Biochemist: The target chain ends in a glutamate that sits right in the binding site. The protein is a DUF7660 domain-containing protein from Ornithobacterium rhinotracheale, possibly just one domain of it.

Target: MKTDNIYEFAKKVTSKQDFIQFLTFLIDDYKNKNDWVNDTIDLFLDGMMGYIQDSLTDEISWKNLTEIFLAAKVYE

Starting antibody Fv: VH: EVQLVESGGGLVKPGGSLRLSCAASGYSINRRNTHWVRQAPGKGLEWIGYIFALLESTHYNEKFKTRFTISVDKAKNSAYLQMNSLRAEDTAVYYCTRFLSKTSAFGYWGQGTLVTVSS VL: DIQMTQSPSSLSASVGDRVTITCRASEDISDWLAWYQQKPGKVPKLLIYDADSLQTGVPSRFSGTGSGTDYTLTISSLQPEDVATYFCQQGYNFPRTFGQGTKLEIK

In silico complex, binder last:
């Protein structure tokens, strides 16, 4: 069952399988582009880099990887 | 132009609570971390924590984590600092701030709001 | 936590003097170092980021140097309006930490 809100699903991500499901939702979210600001590959990667530099995320988990990808949509 | 405006400071007795506001304009707070920093009179600067408004995720200096809470109202483009169990040593000017992009340096400061904790 | 130690804690200098202020980090911060000026009664103002990059609108008499754990702010020719307290700040790790400040006065 697809969630109506990718941000609500992201709060529940804890496993590899959750992250894979998140990516399918993120692909669909990109096709709709409702709140994407960083909507090219270079802008998205730049946003990702900026968020990682500025945020307290020293260790990688499926949860914080999900947060990094969501931030990359808009982070400047 | 980017602006940050703090409000809500004042005099409060020890053990009391106070909520500070930070109104941002000229950008969306969803696109940045919003930080709180304080400065006791005649003293240096101390980082309190930040919120990333898009995800409502917060990170705190451990010194403040049990008494201070950072929150956001995305519709108002505003962040808040809730301070509880206040002590005399919490007397300070409180600033909301934002990094200059990709530098981890505080490029944008509000005017500050004074909190005085005194009997 | 990364401790930032500034030296000196205060100094007096004459208009036109070259002034240096140092900042030492308790561990390597890889040039993630900022300098701030705070004039009496005013808010902090960013001068230098990334150890040596001058913020827009900051006079060219201000410069930053250093690497690793040791960083220096230089004012090449002190002006009357430079009376302020100067702070360094590391942006390498959390919590973000500041030096205790250097108070600069004119003789």
């Amino acid at each position: 069952m697809k969630t109506d809100n990718i941000y609500e699903f992201a709060k529940k991500v804890t496993s590899k399988q959750d992250f894979i499901q998140f990516l399918t939702f993120l692909i669909d979210d990109y096709k709709n582009k409702n709140d994407w600001v960083n909507d090219t590959i270079d802008l998205f990667l730049d946003g990702m880099m900026g968020y990682i530099q500025d945020s307290l995320t020293d260790e990688i988990s499926w949860k914080n990887l999900t947060e990094i990808f969501l931030a990359a949509k808009v982070y400047e | 132009e980017v602006q940050l405006v703090e409000s809500g400071g004042g005099l409060v007795k020890p053990g009391g609570s106070l909520r500070l506001s930070c109104a941002a304009s000229g950008y969306s707070i969803n696109r940045r971390n919003t930080h709180w920093v304080r400065q006791a009179p005649g003293k240096g600067l101390e980082w309190i924590g930040y919120i990333f408004a898009l995800l409502e995720s917060t990170h705190y200096n451990e010194k403040f984590k049990t008494r201070f809470t950072i929150s956001v109202d995305k519709a108002k483009n505003s962040a808040y600092l809730q301070m509880n169990s206040l002590r005399a040593e919490d007397t300070a000017v409180y600033y909301c701030t934002r990094f200059l992009s990709k530098t981890s340096a505080f490029g944008y400061w509000g005017q500050g709001t004074l909190v005085t904790v005194s009997s | 936590d990364i401790q930032m130690t500034q030296s000196p804690s205060s100094l007096s200098a004459s208009v036109g003097d070259r002034v240096t202020i140092t900042c030492r980090a308790s561990e390597d911060i890889s040039d993630w170092l900022a300098w701030y000026q705070q004039k009496p009664g005013k808010v902090p103002k960013l001068l230098i980021y990334d150890a040596d990059s001058l913020q827009t609108g900051v006079p060219s008499r201000f410069s930053g140097t250093g690497s690793g754990t040791d960083y220096t702010l230089t004012i090449s020719s002190l002006q009357p309006e430079d009376v302020a307290t100067y702070f360094c700040q590391q942006g390498y790790n959390f919590p973000r930490t500041f030096g205790q400040g250097t108070k600069l006065e004119i003789k």

How does the antibody meet that glutamate?

Structural biologist: Heavy R31 and heavy R32 form salt bridges with it, E76, while CDR-H2 covers a hydrophobic patch around Y7, Y51 and A71. Antibody residues are labelled heavy or light, unlabelled ones are the target's, and numbering runs sequentially along each chain. All structures and outcomes here are computed predictions, assessed at the interface rather than measured.

Biochemist: What does the first trial, heavy F52->I + light N93->T, do?

Structural biologist: Computed binding goes down sharply. Heavy F52 lies against Y51, A71 and Y75, whereas isoleucine reaches only Y51, and heavy N33 loses its hydrogen bonds to D54 and S55. The light substitution removes only a faint contact with D58. The missing ring is the likelier cause, though this pair cannot establish that.

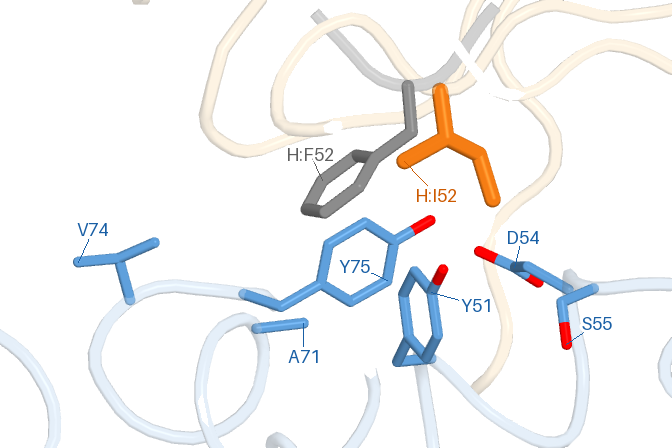
Heavy F52->I near Y51, A71 and Y75, with the old side chain gray, the new one orange and target residues blue. Throughout, dashed lines are the polar contacts of just the one model drawn; only those that persist from model to model count as bonds in the text.

Biochemist: And heavy T103->N, in CDR-H3?

Structural biologist: It is predicted to be tolerated, with no gain. Either side chain only grazes D54, so little seems to rest on this small polar swap.

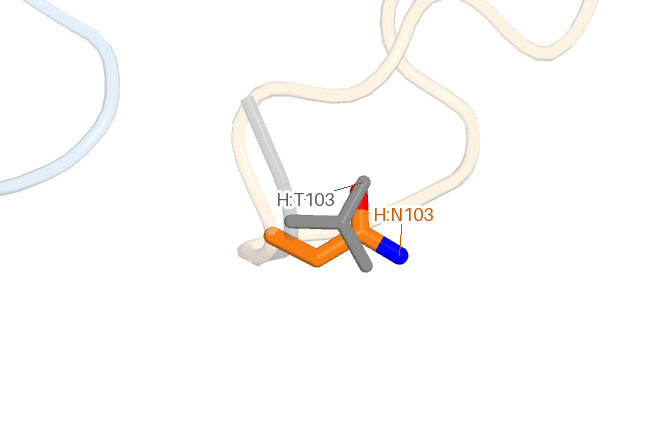
Heavy T103->N, with no target residue close enough to be drawn.

Biochemist: What about heavy S101->K in the same loop?

Structural biologist: Computed binding holds steady. Serine's hydrogen bond to the E76 backbone gives way to a lysine that rests against E76 and forms a salt bridge with D46. The trade appears even, and the starting sequence remains the working design.

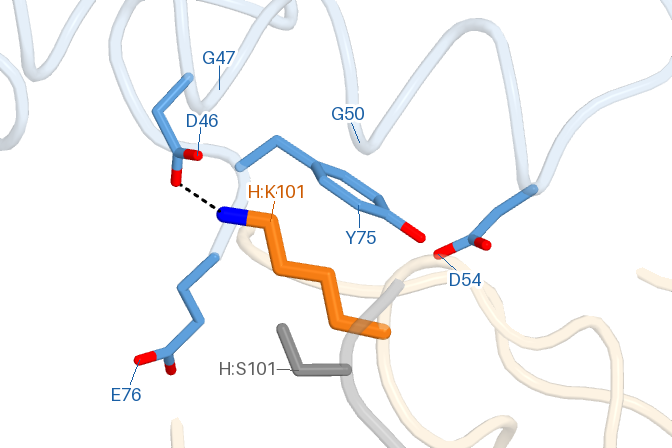
Heavy S101->K near D46 and E76.

Biochemist: How does heavy R31->N + heavy F52->I fare?

Structural biologist: It is predicted to be severely damaging. Heavy R31, in CDR-H1, normally lies along V37, V74 and E76, adding hydrogen bonds to the target backbone to its salt bridge. With both it and the aromatic ring replaced, the antibody cannot be placed reliably, so the new contacts are unknown.

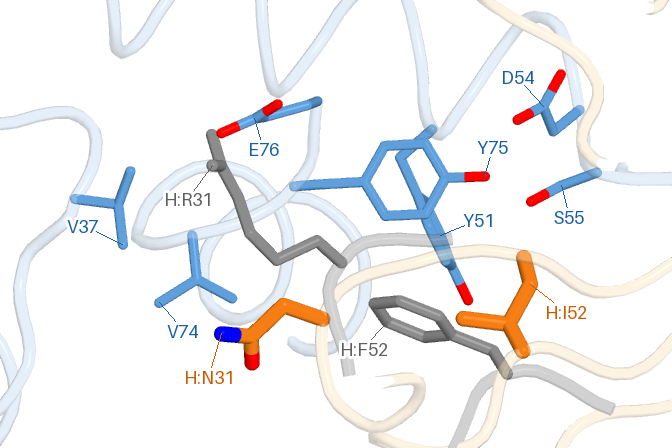
Heavy R31->N + heavy F52->I near V37, Y51, Y75 and E76.

Biochemist: And heavy F52->L by itself?

Structural biologist: Computed binding goes far down. Leucine, like isoleucine, keeps Y51 but loses A71 and Y75. This isolates the position and suggests that being hydrophobic is insufficient: the patch seems to need a broad, flat ring to span it.

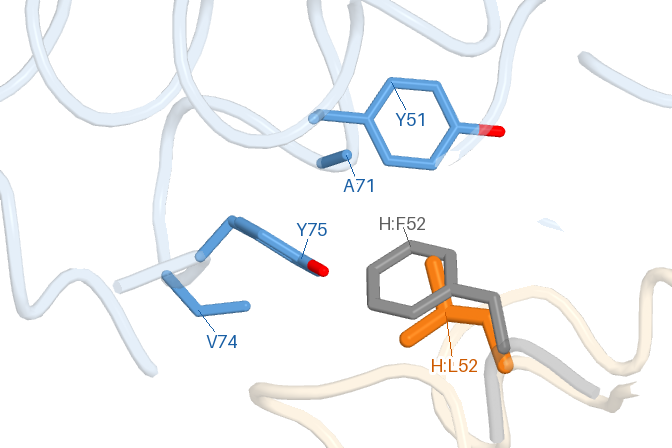
Heavy F52->L among Y51, A71, V74 and Y75.

Biochemist: What comes of heavy Y50->H + heavy L55->F, both in CDR-H2?

Structural biologist: The pair is predicted to be damaging. Histidine preserves tyrosine's contact with S55 and its hydrogen bond to the L56 backbone. Phenylalanine keeps leucine's contacts with E67 and L70 but loses Y7. New contacts elsewhere, including a backbone hydrogen bond from heavy N33 to Y75, evidently don't compensate.

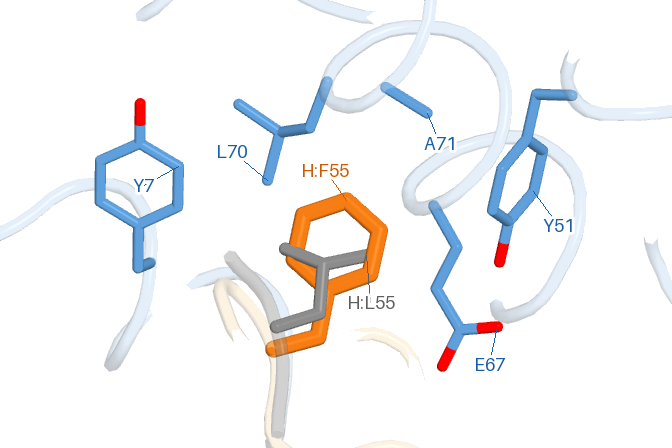
Heavy L55->F near Y7, E67 and L70.

Biochemist: In CDR-H1, what about heavy R31->K + heavy N33->A?

Structural biologist: Computed binding goes down steeply, and no dependable bound arrangement emerges. Lysine keeps the charge but lacks arginine's flat, hydrogen-bonding guanidinium group, and alanine cannot make asparagine's bonds to S55 and the D54 backbone. Either loss could be responsible.

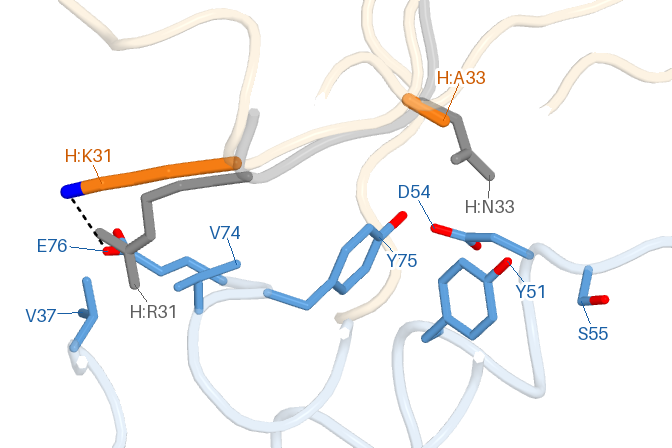
Heavy R31->K + heavy N33->A near D54, S55, V74 and E76.

Biochemist: And heavy R31->Y + heavy H59->M?

Structural biologist: That is predicted to be damaging. Tyrosine touches V74 but gives up V37 and arginine's polar network, while methionine, in CDR-H2, meets T57 where histidine met L56. Heavy F52 also loses Y75. Releasing E76 plausibly contributes, but the effects aren't separated.

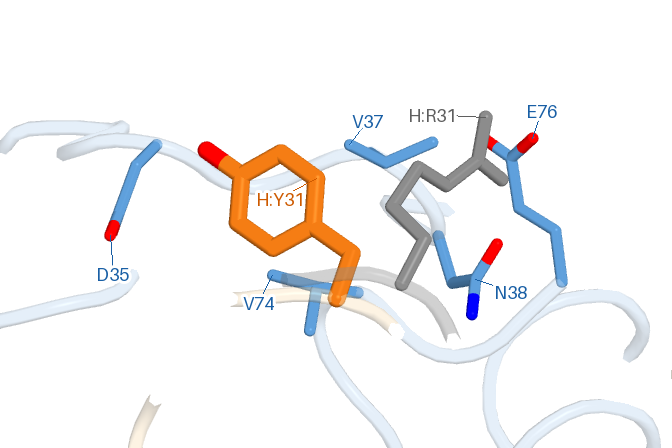
Heavy R31->Y near V37, V74 and E76.

Biochemist: What does heavy Y50->H do alone?

Structural biologist: Computed binding is essentially unchanged. Histidine still rests on S55, here without the hydrogen bond to L56, so that bond looks dispensable. By inference, heavy L55->F is the costly half of the earlier pair, perhaps because its ring fits less well than leucine.

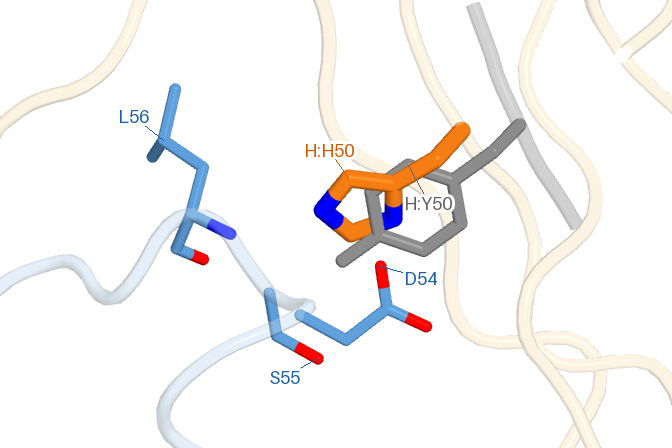
Heavy Y50->H beside D54, S55 and L56.

Biochemist: How about heavy R32->Y + light F94->P?

Structural biologist: Together they are predicted to be tolerated, but aren't carried forward. Tyrosine replaces the E76 salt bridge with a hydrogen bond. In CDR-L3, phenylalanine covers D54, S55 and L56, whereas proline shifts to L56 and T57. With neighboring contacts rearranging too, gains and losses may cancel.

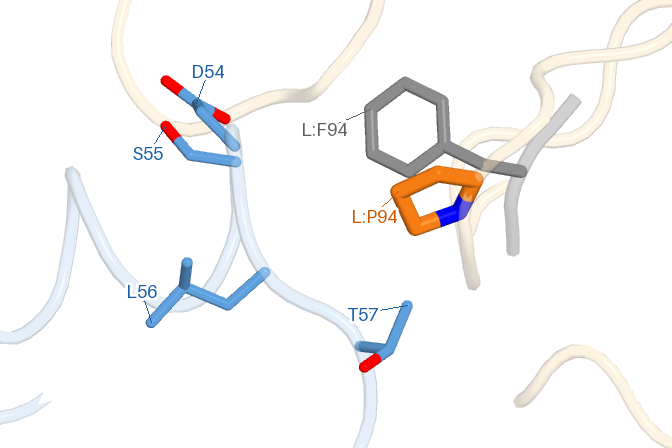
Light F94->P beside D54, S55, L56 and T57.

Biochemist: And heavy R32->W?

Structural biologist: Computed binding goes down. Tryptophan still leans on E76, but the salt bridge disappears, and a new hydrogen bond from heavy S104 to D54 doesn't make up for it. Taken with the tyrosine result, this suggests the position benefits from a polar bond to E76.

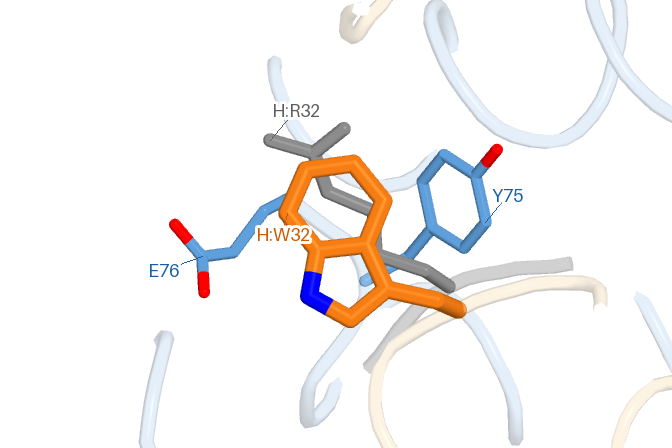
Heavy R32->W beside Y75 and E76.

Biochemist: What happens with heavy R31->W + heavy Y50->T?

Structural biologist: This trial is predicted to be very damaging. Tryptophan retains V37 and the backbone pairing with E76, but loses V74 and the salt bridge. Threonine, much shorter than tyrosine, makes no lasting contact with the target. Both substitutions shed interactions, so both may contribute.

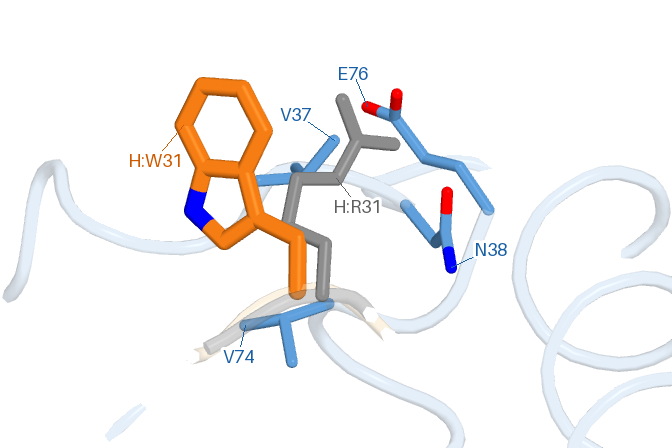
Heavy R31->W near V37, N38, V74 and E76.

Biochemist: And heavy F52->R + heavy S101->E?

Structural biologist: Computed binding goes down heavily, and the modelled complex is too uncertain to read contacts from. Chemically, arginine would put a charge in the hydrophobic patch, and glutamate would face the acidic D46 and E76. Either could be unfavorable.

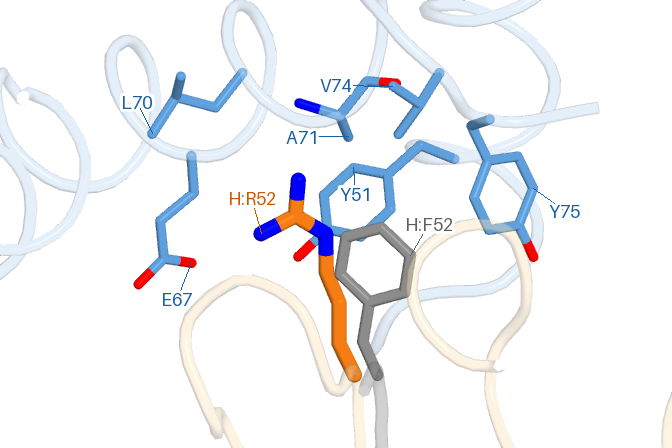
Heavy F52->R near Y51, A71 and Y75.

Biochemist: What does heavy S104->V do in CDR-H3?

Structural biologist: Computed binding goes up, making this the working design. Serine hydrogen-bonds to the Q53 backbone, whereas valine sits against Q53. Light R96 takes over from heavy N33 in bonding to the D54 backbone, and heavy Y50 switches its hydrogen bond from the L56 backbone to that of S55. The added nonpolar contact and these shifts apparently outweigh the losses, which include heavy R31's salt bridge.

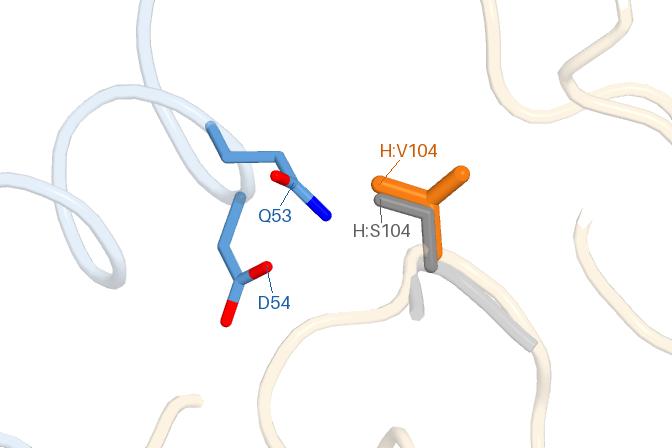
Heavy S104->V beside Q53 and D54.

Biochemist: On that background, what about heavy T103->F?

Structural biologist: It is predicted to be damaging. Threonine and phenylalanine both merely brush Q53 and D54, so the contacts don't explain the decline.

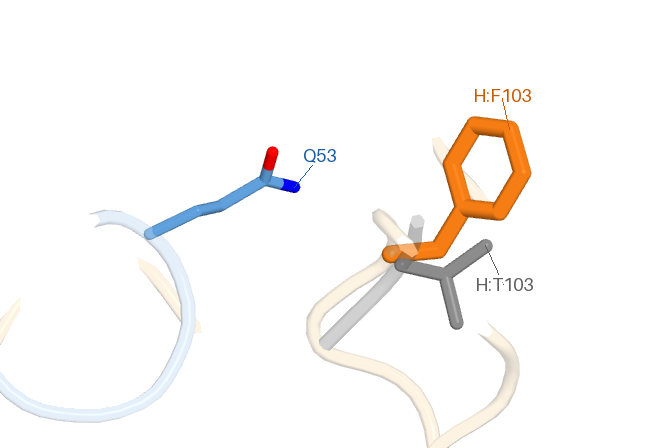
Heavy T103->F near Q53.

Biochemist: And heavy L54->F + heavy S101->R?

Structural biologist: The pair is predicted to be advantageous, and both join the working design. In CDR-H2, leucine touches only Y7, while the larger phenylalanine also reaches D35 and V74. Arginine keeps serine's hydrogen bond to the E76 backbone, which the earlier lysine lacks, while lying against E76 and forming a salt bridge with D46. Heavy R31 regains its salt bridge too. Neither substitution can be credited alone.

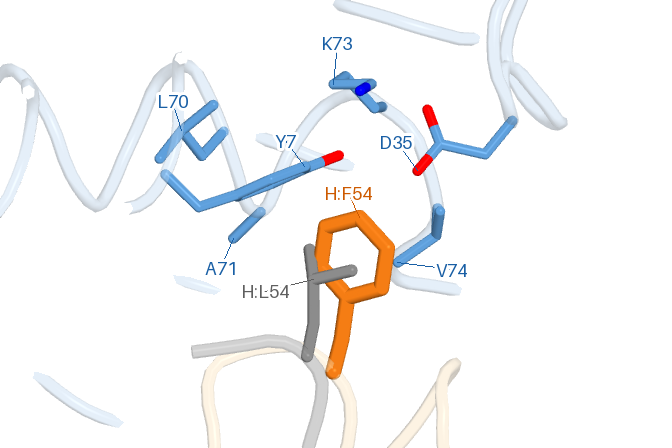
Heavy L54->F near Y7, D35 and V74.

Biochemist: How does heavy Y50->F + light F94->L fare?

Structural biologist: Computed binding goes down. Without the hydroxyl, heavy F50 still touches S55 but cannot hydrogen-bond to its backbone. Light L94 only skims S55 through T57, where the ring sat against S55. A looser hold on this stretch is a reasonable explanation, though each substitution's share is unclear.

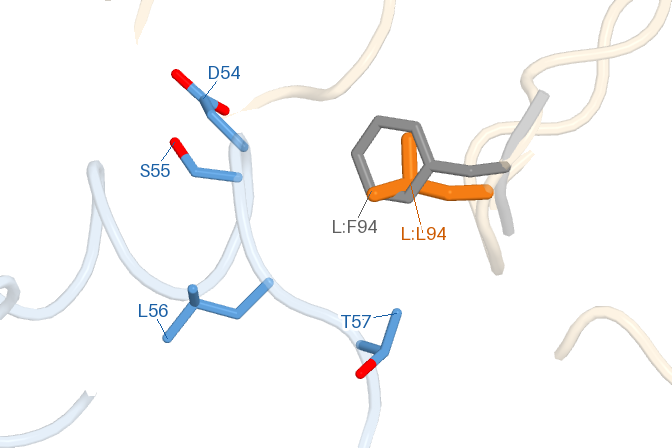
Light F94->L beside S55, L56 and T57.

Biochemist: What about heavy F99->A + heavy V104->S?

Structural biologist: That combination is predicted to be damaging. In CDR-H3, alanine hardly reaches D54, which phenylalanine covered, and serine lets go of most of valine's contact with Q53. Light R96 and heavy K102 also lose hydrogen bonds, to D54 and Q53 respectively. Undoing the valine probably costs something, so alanine's own effect is uncertain.

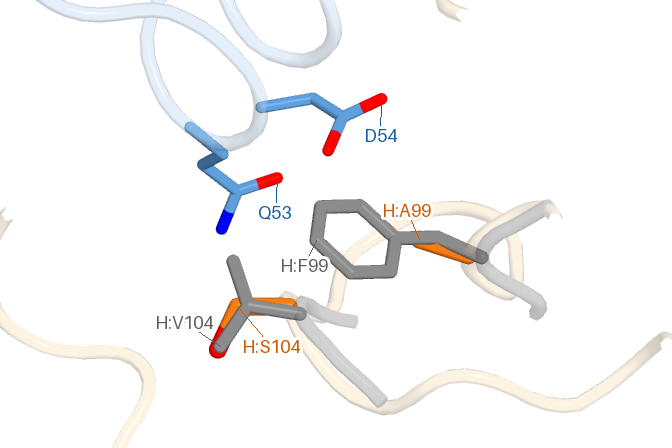
Heavy F99->A + heavy V104->S beside Q53 and D54.

Biochemist: Which design is best overall?

Structural biologist: The one carrying heavy L54->F + heavy S101->R + heavy S104->V, with the light chain unchanged. Its computed binding is far above the start, and its interface is confidently predicted.

Final design: VH: EVQLVESGGGLVKPGGSLRLSCAASGYSINRRNTHWVRQAPGKGLEWIGYIFAFLESTHYNEKFKTRFTISVDKAKNSAYLQMNSLRAEDTAVYYCTRFLRKTVAFGYWGQGTLVTVSS VL: DIQMTQSPSSLSASVGDRVTITCRASEDISDWLAWYQQKPGKVPKLLIYDADSLQTGVPSRFSGTGSGTDYTLTISSLQPEDVATYFCQQGYNFPRTFGQGTKLEIK

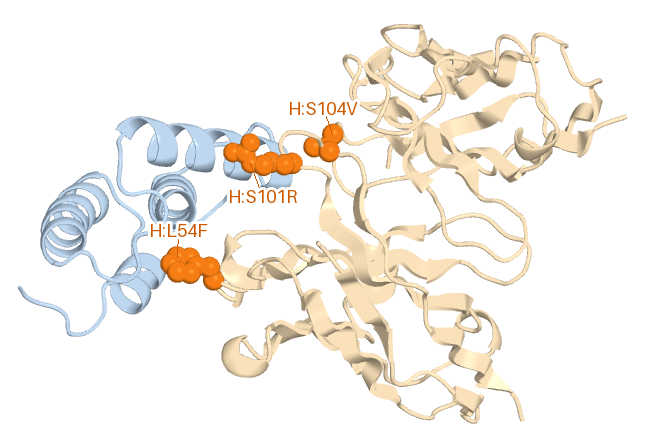
The whole final complex, with the target pale blue, the antibody pale orange and side chains that differ from the start as orange spheres.

Biochemist: So what does this target want from a binder?

Structural biologist: At the acidic D46 and E76, the predictions favor long, positive, hydrogen-bonding side chains: heavy R31, heavy R32, heavy R101 and heavy K102. On the hydrophobic patch, they favor an aromatic ring at heavy 52, flanked by heavy F54 and heavy L55, though heavy F54 and heavy R101 are supported only as a pair. Along Q53 to S55, they favor a compact nonpolar valine at heavy 104 and, less certainly, rings at heavy 50, heavy 99 and light 94.

They argue against aliphatic residues at heavy 52, tryptophan at heavy 32, and phenylalanine at heavy 103 or, probably, heavy 55. On the evidence of paired substitutions only, they also discourage replacing heavy R31, putting charge into the hydrophobic patch, or facing D46 and E76 with another acid.